The starting design is a 75-residue minibinder that lays its second and third helices across strands and loops of a YtkA-like domain-containing protein from unclassified Candidatus Aminicenantes. All structures and effects described here are predictions from a structural model, plausible but untested by experiment.

Target sequence: MEIEVPGAGGKEVMKRAMAFLAAYCLLLGPASADKLELKKKAGEYEVGISIDRNPPVVGDNTLEVKITDAAGNPLENAKVLVNYYMPPMPRMAPMNYKEQAKFKKGRYVLEMSLIMAGPWIIILKITAGEKTTTAKFNFDAH

Starting binder sequence: MSVREQIREYLEIIRAIIEAIGDEDLMEQLEIKESLYPMLAAMGPNGERQLEILLRMLQRFYRRVVERYREVAAA

Co-folded model of the target and the binder:
């Protein structure tokens, strides 16, 4: 019926339809982003992780960790121990991996190998000076 | 050389290096990775992708273990 009102009503409906379609396309675009990003507060820090596959995959994934202090400055010269694991399975050795991420250009980077699909947990142990702070993240690998 | 032969060789040389360092944390990590091999090998062709992932994991672990050995030797 939008065509049956050739005056201002017809043009206004067309503008709204095109705006809605454009907004819809914008929403769909970001929903398929190539990275998984999770962020939370841990103690005095804001801790974000980024995984270069979304969803993370069975195989190799690049984990990047960004840590900022209360003033918004990057936390540098910290030790970031990454512990990633699947929930324990009684008849198997734990799939529980620990490795220190390396600092590169304002972030802490680790190549994270995920052996199986399913739920994974990351615990970050962040040591700066004598203080240790932890942050926990969950995701499913496909 | 096959993926399985490469895995066994990495496990063997990594163990020798870790034993020379005496690093208990690295030994624990080796044992966890080592315990995956027989499980994945028993899956036959269905476990081949996982064995390839394990091999890459061991290659990275080897570099980390060698780095640690050099740090201890320099101390």
């Amino acid at each position: 019926m939008e065509i049956e009102v050739p005056g201002a009503g017809g043009k206004e409906v067309m503008k709204r339809a095109m705006a809605f379609l454009a907004a819809y396309c914008l929403l769909l675009g970001p929903a398929s982003a190539d990275k998984l990003e999770l962020k939370k507060k841990a103690g005095e820090y804001e801790v974000g992780i980024s995984i270069d596959r979304n969803p993370p995959v069975v195989g190799d994934n690049t984990l990047e960790v960004k840590i900022t202090d209360a003033a918004g400055n990057p936390l540098e010269n910290a030790k970031v121990l990454v512990n990633y694991y699947m929930p324990p399975m009684p008849r198997m050795a734990p799939m529980n991996y620990k490795e220190q991420a390396k600092f590169k250009k304002g972030r802490y980077v680790l190549e994270m190998s995920l052996i199986m699909a399913g739920p994974w947990i990351i615990i970050l142990k962040i040591t700066a000076g004598e203080k240790t702070t932890t942050a926990k993240f969950n995701f499913d690998a496909h | 050389m096959s993926v399985r032969e490469q895995i066994r060789e990495y496990l063997e040389i990594i163990r020798a290096i870790i034993e020379a360092i005496g690093d208990e944390d690295l030994m624990e990590q080796l044992e966890i990775k080592e315990s995956l091999y027989p499980m994945l090998a028993a899956m036959g062709p269905n476990g081949e992708r996982q064995l390839e992932i394990l091999l890459r994991m061991l290659q990275r672990f080897y570099r980390r273990v060698v780095e640690r050995y050099r740090e201890v030797a320099a101390a």

On helix 2, Gln29 hydrogen-bonds to the backbone of target Asn96 and Lys98, while Ile32, Leu36 and Met39 cover target Tyr97, Met95 and Met92, respectively. On helix 3, Gln50, Ile53 and Met57 gather around target Ile115. Further along, Arg56 and Arg60 form salt bridges with target Asp60, Arg64 with target Glu99, and Glu67 with target Lys102. Each mutant is made from, and compared with, the current lead, initially this design.

Ile32Arg/Arg56Lys is a much poorer predicted binder. It puts a charge where isoleucine lay against target Tyr97 and shortens a salt-bridge partner of target Asp60. No reliable pose emerges, and either mutation could be responsible.

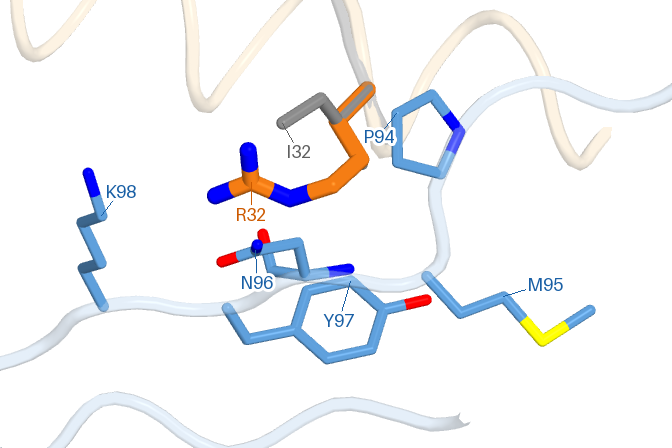
Ile32Arg overlaid on the earlier pose near target Pro94 to Lys98, with the old side chain gray, the new one orange and target residues blue. These views use one predicted model apiece and draw its polar contacts as dashes; a bond that most other predictions lack is treated as absent in the text.

Gln29Arg is predicted to diminish binding. Arginine gives up glutamine's backbone hydrogen bonds and rests against target Glu111. The binder shifts, gaining salt bridges but losing helix 2 contacts with target Met92, Met95 and Tyr97, apparently an unfavorable trade.

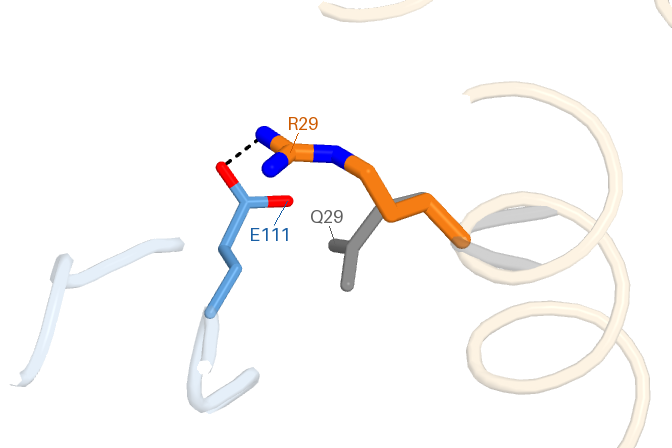
Gln29Arg beside target Glu111, with the old binder superimposed on the new pose.

Ile32Leu is predicted to boost binding greatly. The side chain moves from target Tyr97 to Pro94 and Asn96, and binder Lys33 now lies against the tyrosine. Leucine branches farther from the backbone, which may let the helix cover this stretch more fully. This mutant becomes the current lead.

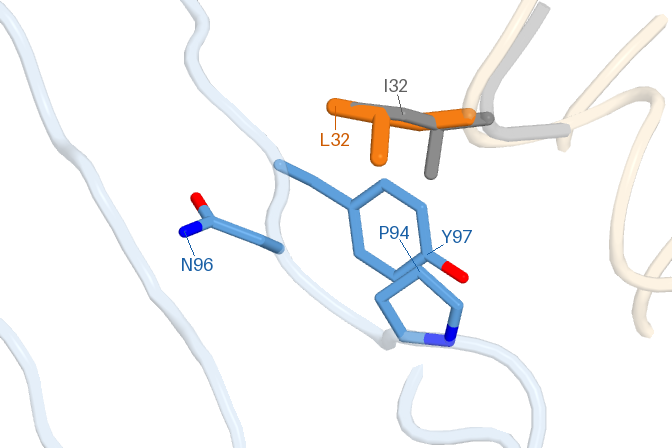
Ile32Leu with target Pro94, Asn96 and Tyr97.

Glu28Asp/Arg56Tyr is expected to hurt badly, leaving the binder's placement uncertain. Binder Glu28 had no lasting contact, so the likelier cause is that tyrosine cannot replace Arg56's salt bridge to target Asp60.

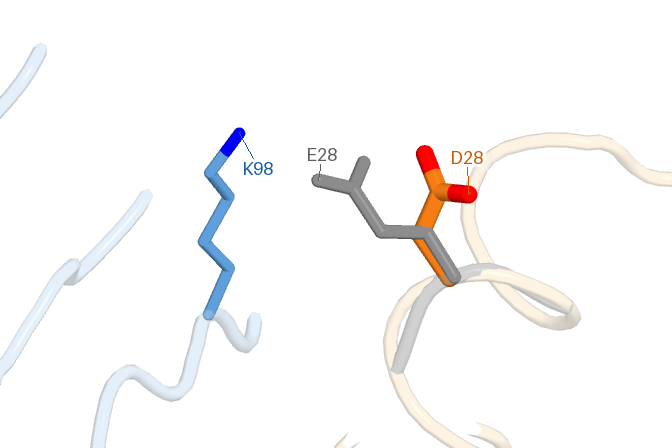
Glu28Asp near target Lys98, overlaid on the earlier pose.

Leu32Val/Leu40Tyr is a far poorer predicted binder, without a dependable pose. Valine may fall short of target Pro94 and Asn96, and tyrosine may crowd the spot where binder Leu40 met target Ile115. The effects cannot be separated.

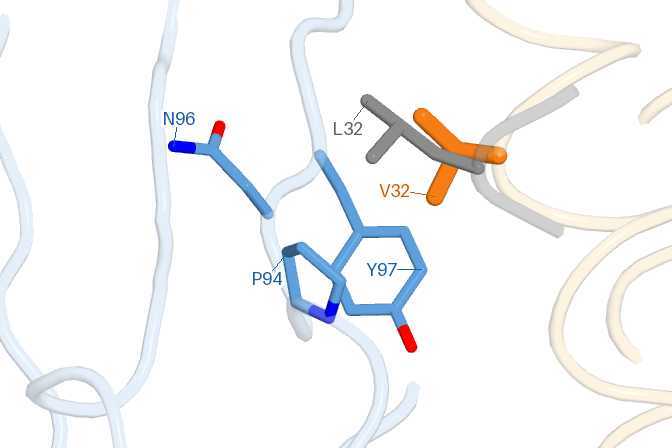
Leu32Val with target Pro94, Asn96 and Tyr97.

Gln29Met/Ile53Val is predicted to diminish binding sharply, and no clear complex forms. Methionine cannot reproduce glutamine's hydrogen bond to the backbone of target Lys98, while valine offers less nonpolar surface to target Val58, Gly59 and Ile115.

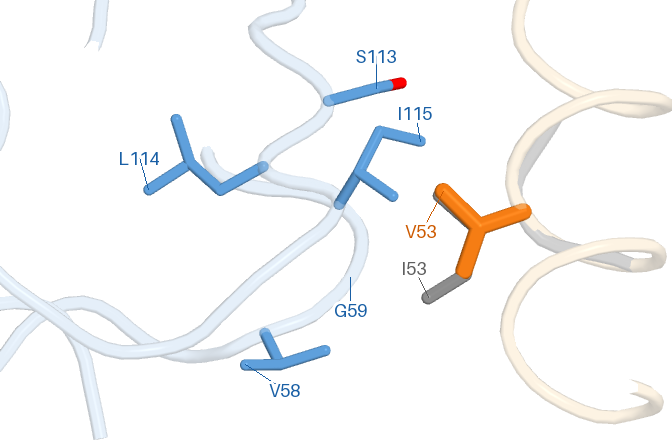
Ile53Val on the earlier pose, with target Val58, Gly59 and Ser113 to Ile115.

Met39Glu is expected to hurt considerably. Glutamate retains methionine's contacts with target Met92 and Ala93 and adds a hydrogen bond to the Ala93 backbone, so the contacts do not explain the loss.

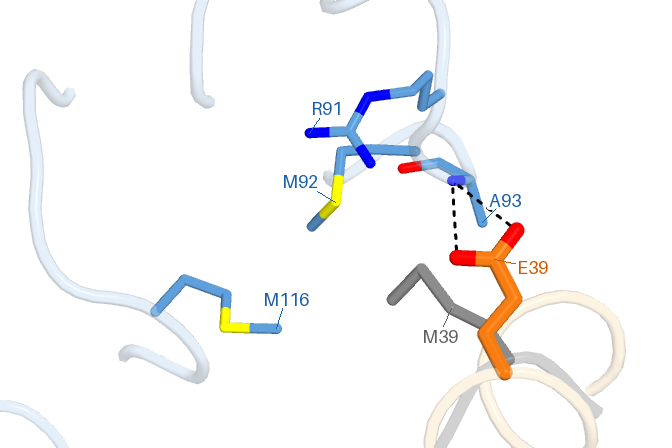
Met39Glu beside target Arg91, Met92, Ala93 and Met116.

Arg60Leu makes a much poorer predicted binder that cannot be reliably placed. The arginine paired with target Asp60, lay against Glu111 and hydrogen-bonded to Ser113. Leucine can make neither polar interaction, which suggests that this network is an anchor.

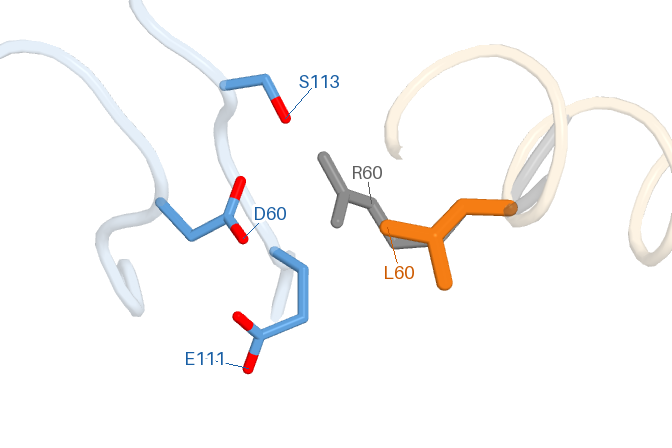
Arg60Leu on the earlier pose, facing target Asp60, Glu111 and Ser113.

Leu36Phe/Ile53Arg/Leu54Met is predicted to diminish binding severely, with the pose unresolved. All three original side chains reached target Ile115, though binder Leu54 only grazed it. Added bulk and charge probably suit this nonpolar patch poorly.

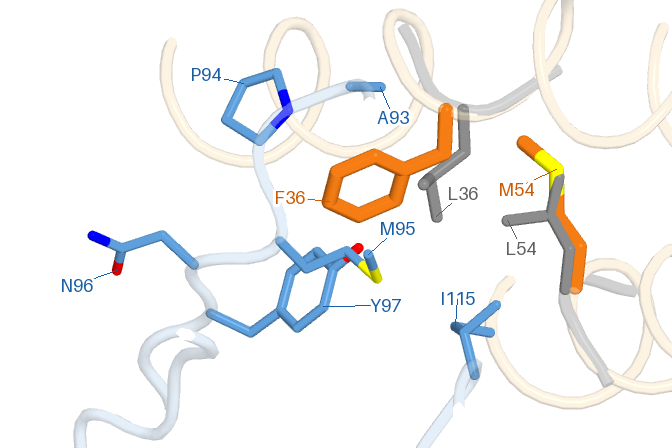
Leu36Phe and Leu54Met on the earlier pose, near target Ala93 to Tyr97 and Ile115.

Glu28Leu leaves predicted binding about the same. Neither side chain holds a contact with the target, consistent with a peripheral position, and the mutation is not kept.

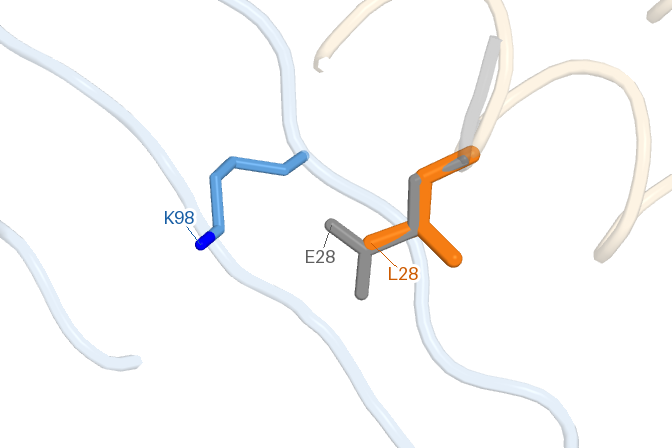
Glu28Leu near target Lys98.

Lys33His/Pro38Ala is expected to help. Histidine takes over lysine's contact with target Tyr97, position 38 stays out of the interface, and binder Gln50 gains a hydrogen bond to the backbone of target Ile115. Ring-to-ring packing could contribute, as could a more regular helix without proline. Both mutations pass into the current lead.

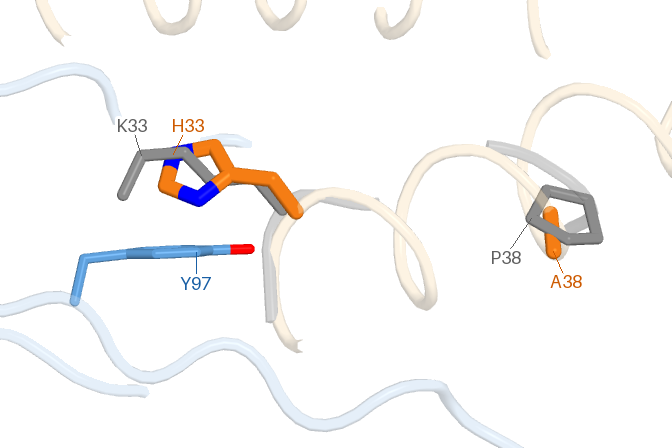
Lys33His and Pro38Ala with target Tyr97.

Leu32Ile/Leu36Lys/Met39Glu is a better predicted binder and becomes the current lead. Position 32 trades target Pro94 for Asn96 and Tyr97. Lys36 reaches target Met95 as well as Ile115, presumably through its long hydrocarbon stem, and Glu39 again hydrogen-bonds to the backbone of target Ala93. Binder Leu54 settles against target Ile115, while binder Arg49 loses a hydrogen bond to target Val58. Met39Glu alone was unfavorable, and leucine earlier outperformed isoleucine at 32, so these residues' value seems to depend on their neighbors.

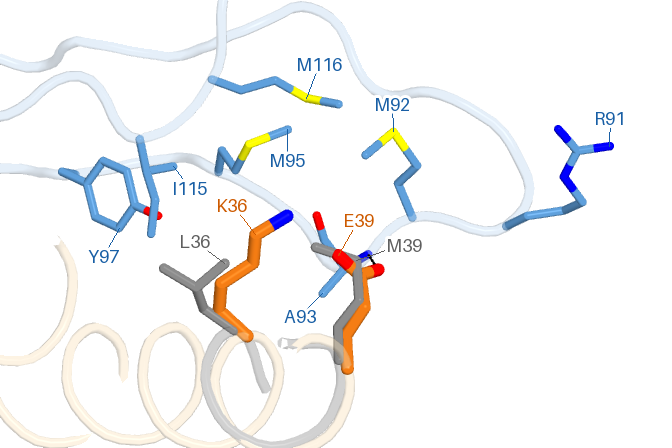
Leu36Lys and Met39Glu with target Met92, Ala93, Met95, Tyr97 and Ile115.

Lys36Leu/Arg49Ile/Arg60Ile is expected to hurt greatly and yields no trustworthy pose. Leucine at 36 served earlier leads, so suspicion falls on losing Arg60's polar bonds to target Asp60 and Ser113, although replacing Arg49 beside target Val58 may contribute.

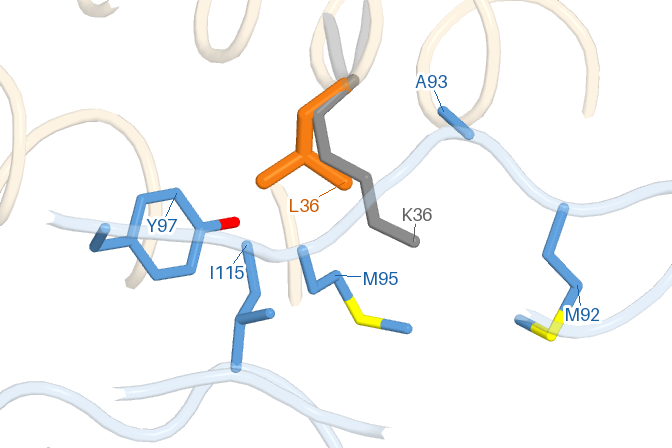
Lys36Leu on the earlier pose, near target Met92, Met95, Tyr97 and Ile115.

Gln29Glu/Arg56Asn/Arg64Lys is a far poorer predicted binder of uncertain orientation. Glutamate lacks the amide that can donate hydrogen bonds to the target backbone at Asn96 and Lys98. Asparagine cannot form a salt bridge with target Asp60, and lysine may engage target Glu99 less well than arginine.

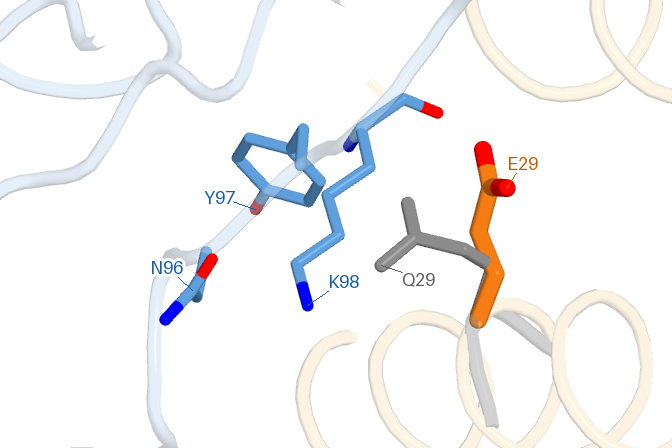
Gln29Glu on the earlier pose, beside target Asn96, Tyr97 and Lys98.

His33Phe/Arg49Ala/Arg60Glu is predicted to diminish binding steeply, with no convincing pose. It alters the ring on target Tyr97, truncates the side chain on target Val58, and points an acid toward target Asp60 and Glu111. Charge repulsion is a plausible cause, though not isolated here.

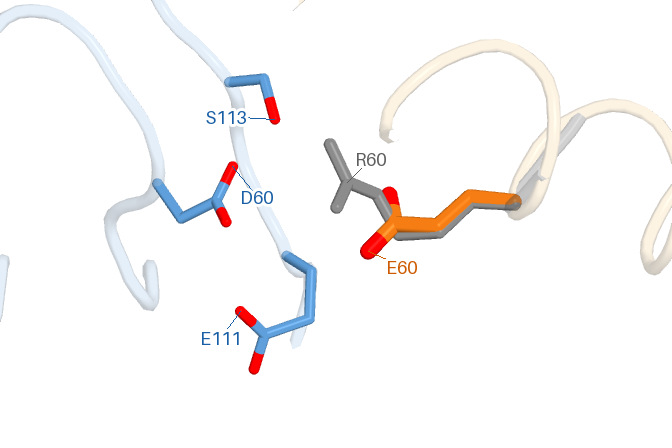
Arg60Glu on the earlier pose, facing target Asp60, Glu111 and Ser113.

Ser35Asp/Glu39Asp/Arg64His is expected to hurt substantially. Position 35 remains at the fringe, and the shorter Asp39 keeps its bond to target Ala93 but loses target Met92. His64 disengages, forfeiting the salt bridge to target Glu99 and a hydrogen bond to the Lys98 backbone. Reach may matter at both 39 and 64.

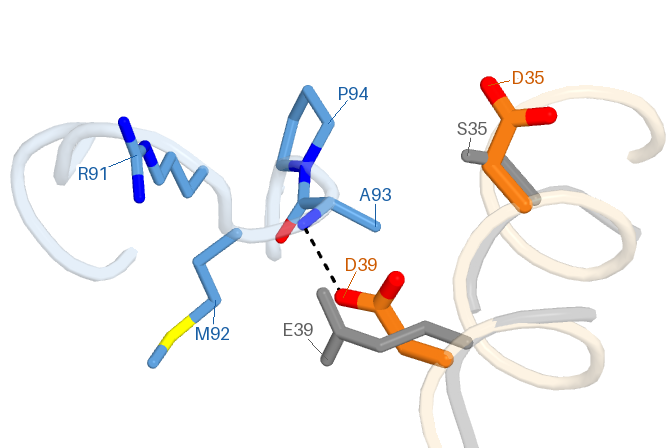
Glu39Asp and Ser35Asp beside target Arg91 to Pro94.

Glu39Ile/Ile53Trp gives a much poorer predicted binder with no well-defined placement. Isoleucine's side chain cannot hydrogen-bond to target Ala93, and tryptophan is probably too large for the space among target Val58, Gly59 and Ile115.

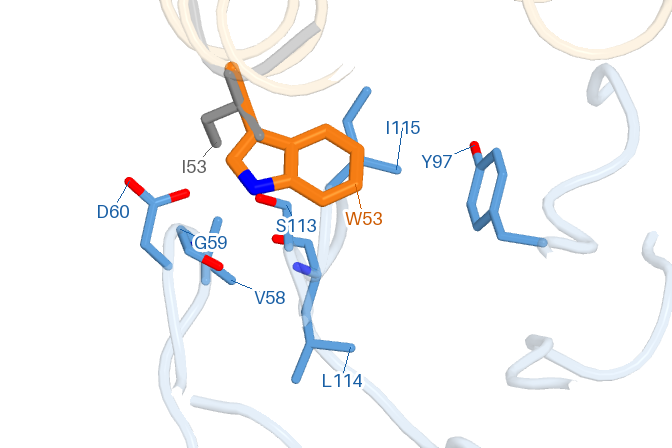
Ile53Trp on the earlier pose, among target Val58 to Asp60, Tyr97 and Ser113 to Ile115.

Ile32Gln is predicted to diminish binding greatly. Glutamine leaves target Tyr97 for Pro94 and hydrogen-bonds to the Asn96 backbone. Although binder Arg49 regains its bond to target Val58, binder Gln29 loses its bonds to target Asn96 and Lys98 and its Tyr97 contact. The two glutamines may compete for the same strand.

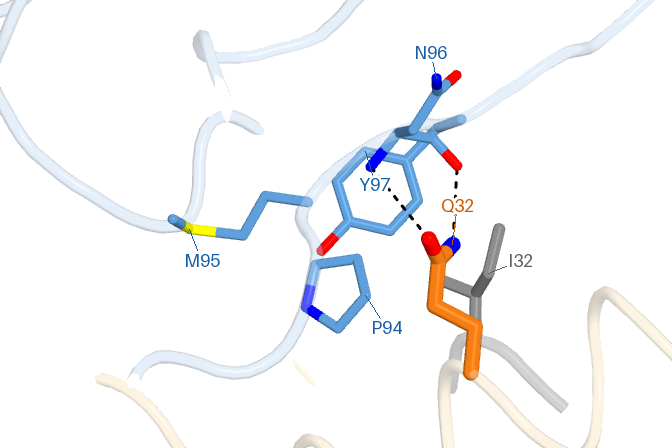
Ile32Gln with target Pro94 to Tyr97.

The best design overall carries Lys33His/Leu36Lys/Pro38Ala/Met39Glu, with position 32 back at isoleucine. It is a far better predicted binder than the starting design, and its interface is modelled with confidence.

Final binder sequence: MSVREQIREYLEIIRAIIEAIGDEDLMEQLEIHESKYAELAAMGPNGERQLEILLRMLQRFYRRVVERYREVAAA

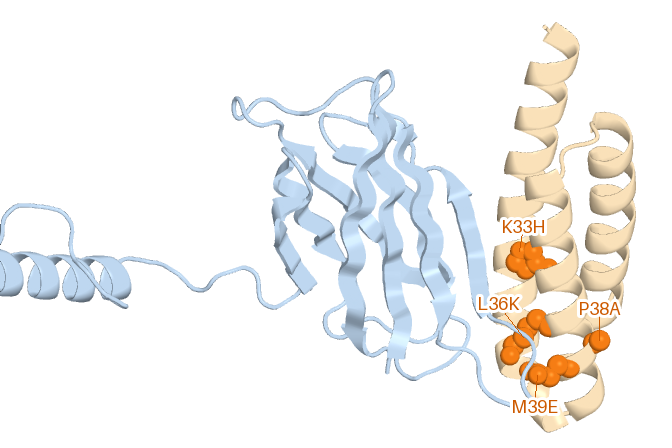
The final complex, with the target pale blue, the binder pale orange and side chains that differ from the start as orange spheres.

For this target, the predictions favor a nonpolar center flanked by specific polar contacts. On helix 3, Ile53, Leu54 and Met57 cover target Ile115 while Gln50 bonds to its backbone. Arginines at 56, 60 and 64 meet target Asp60 and Glu99, with the clearest evidence for Arg60, and Glu67 pairs with target Lys102. On helix 2, they favor glutamine at 29 for the target's strand backbone, isoleucine or leucine at 32, and His33 against target Tyr97 in company with Ala38. Lys36 and Glu39 suit the target's Met92 to Met95 stretch, but are supported only together and alongside Ile32.

The predictions argue against replacing binder Gln29 or Arg60, placing a polar residue at 32, or introducing Glu39 alone. Changes at 53, 56 and 64 also look unfavorable, though they appear only in combined mutants. A new hydrogen bond or salt bridge does not by itself improve predicted binding, particularly when it displaces existing contacts.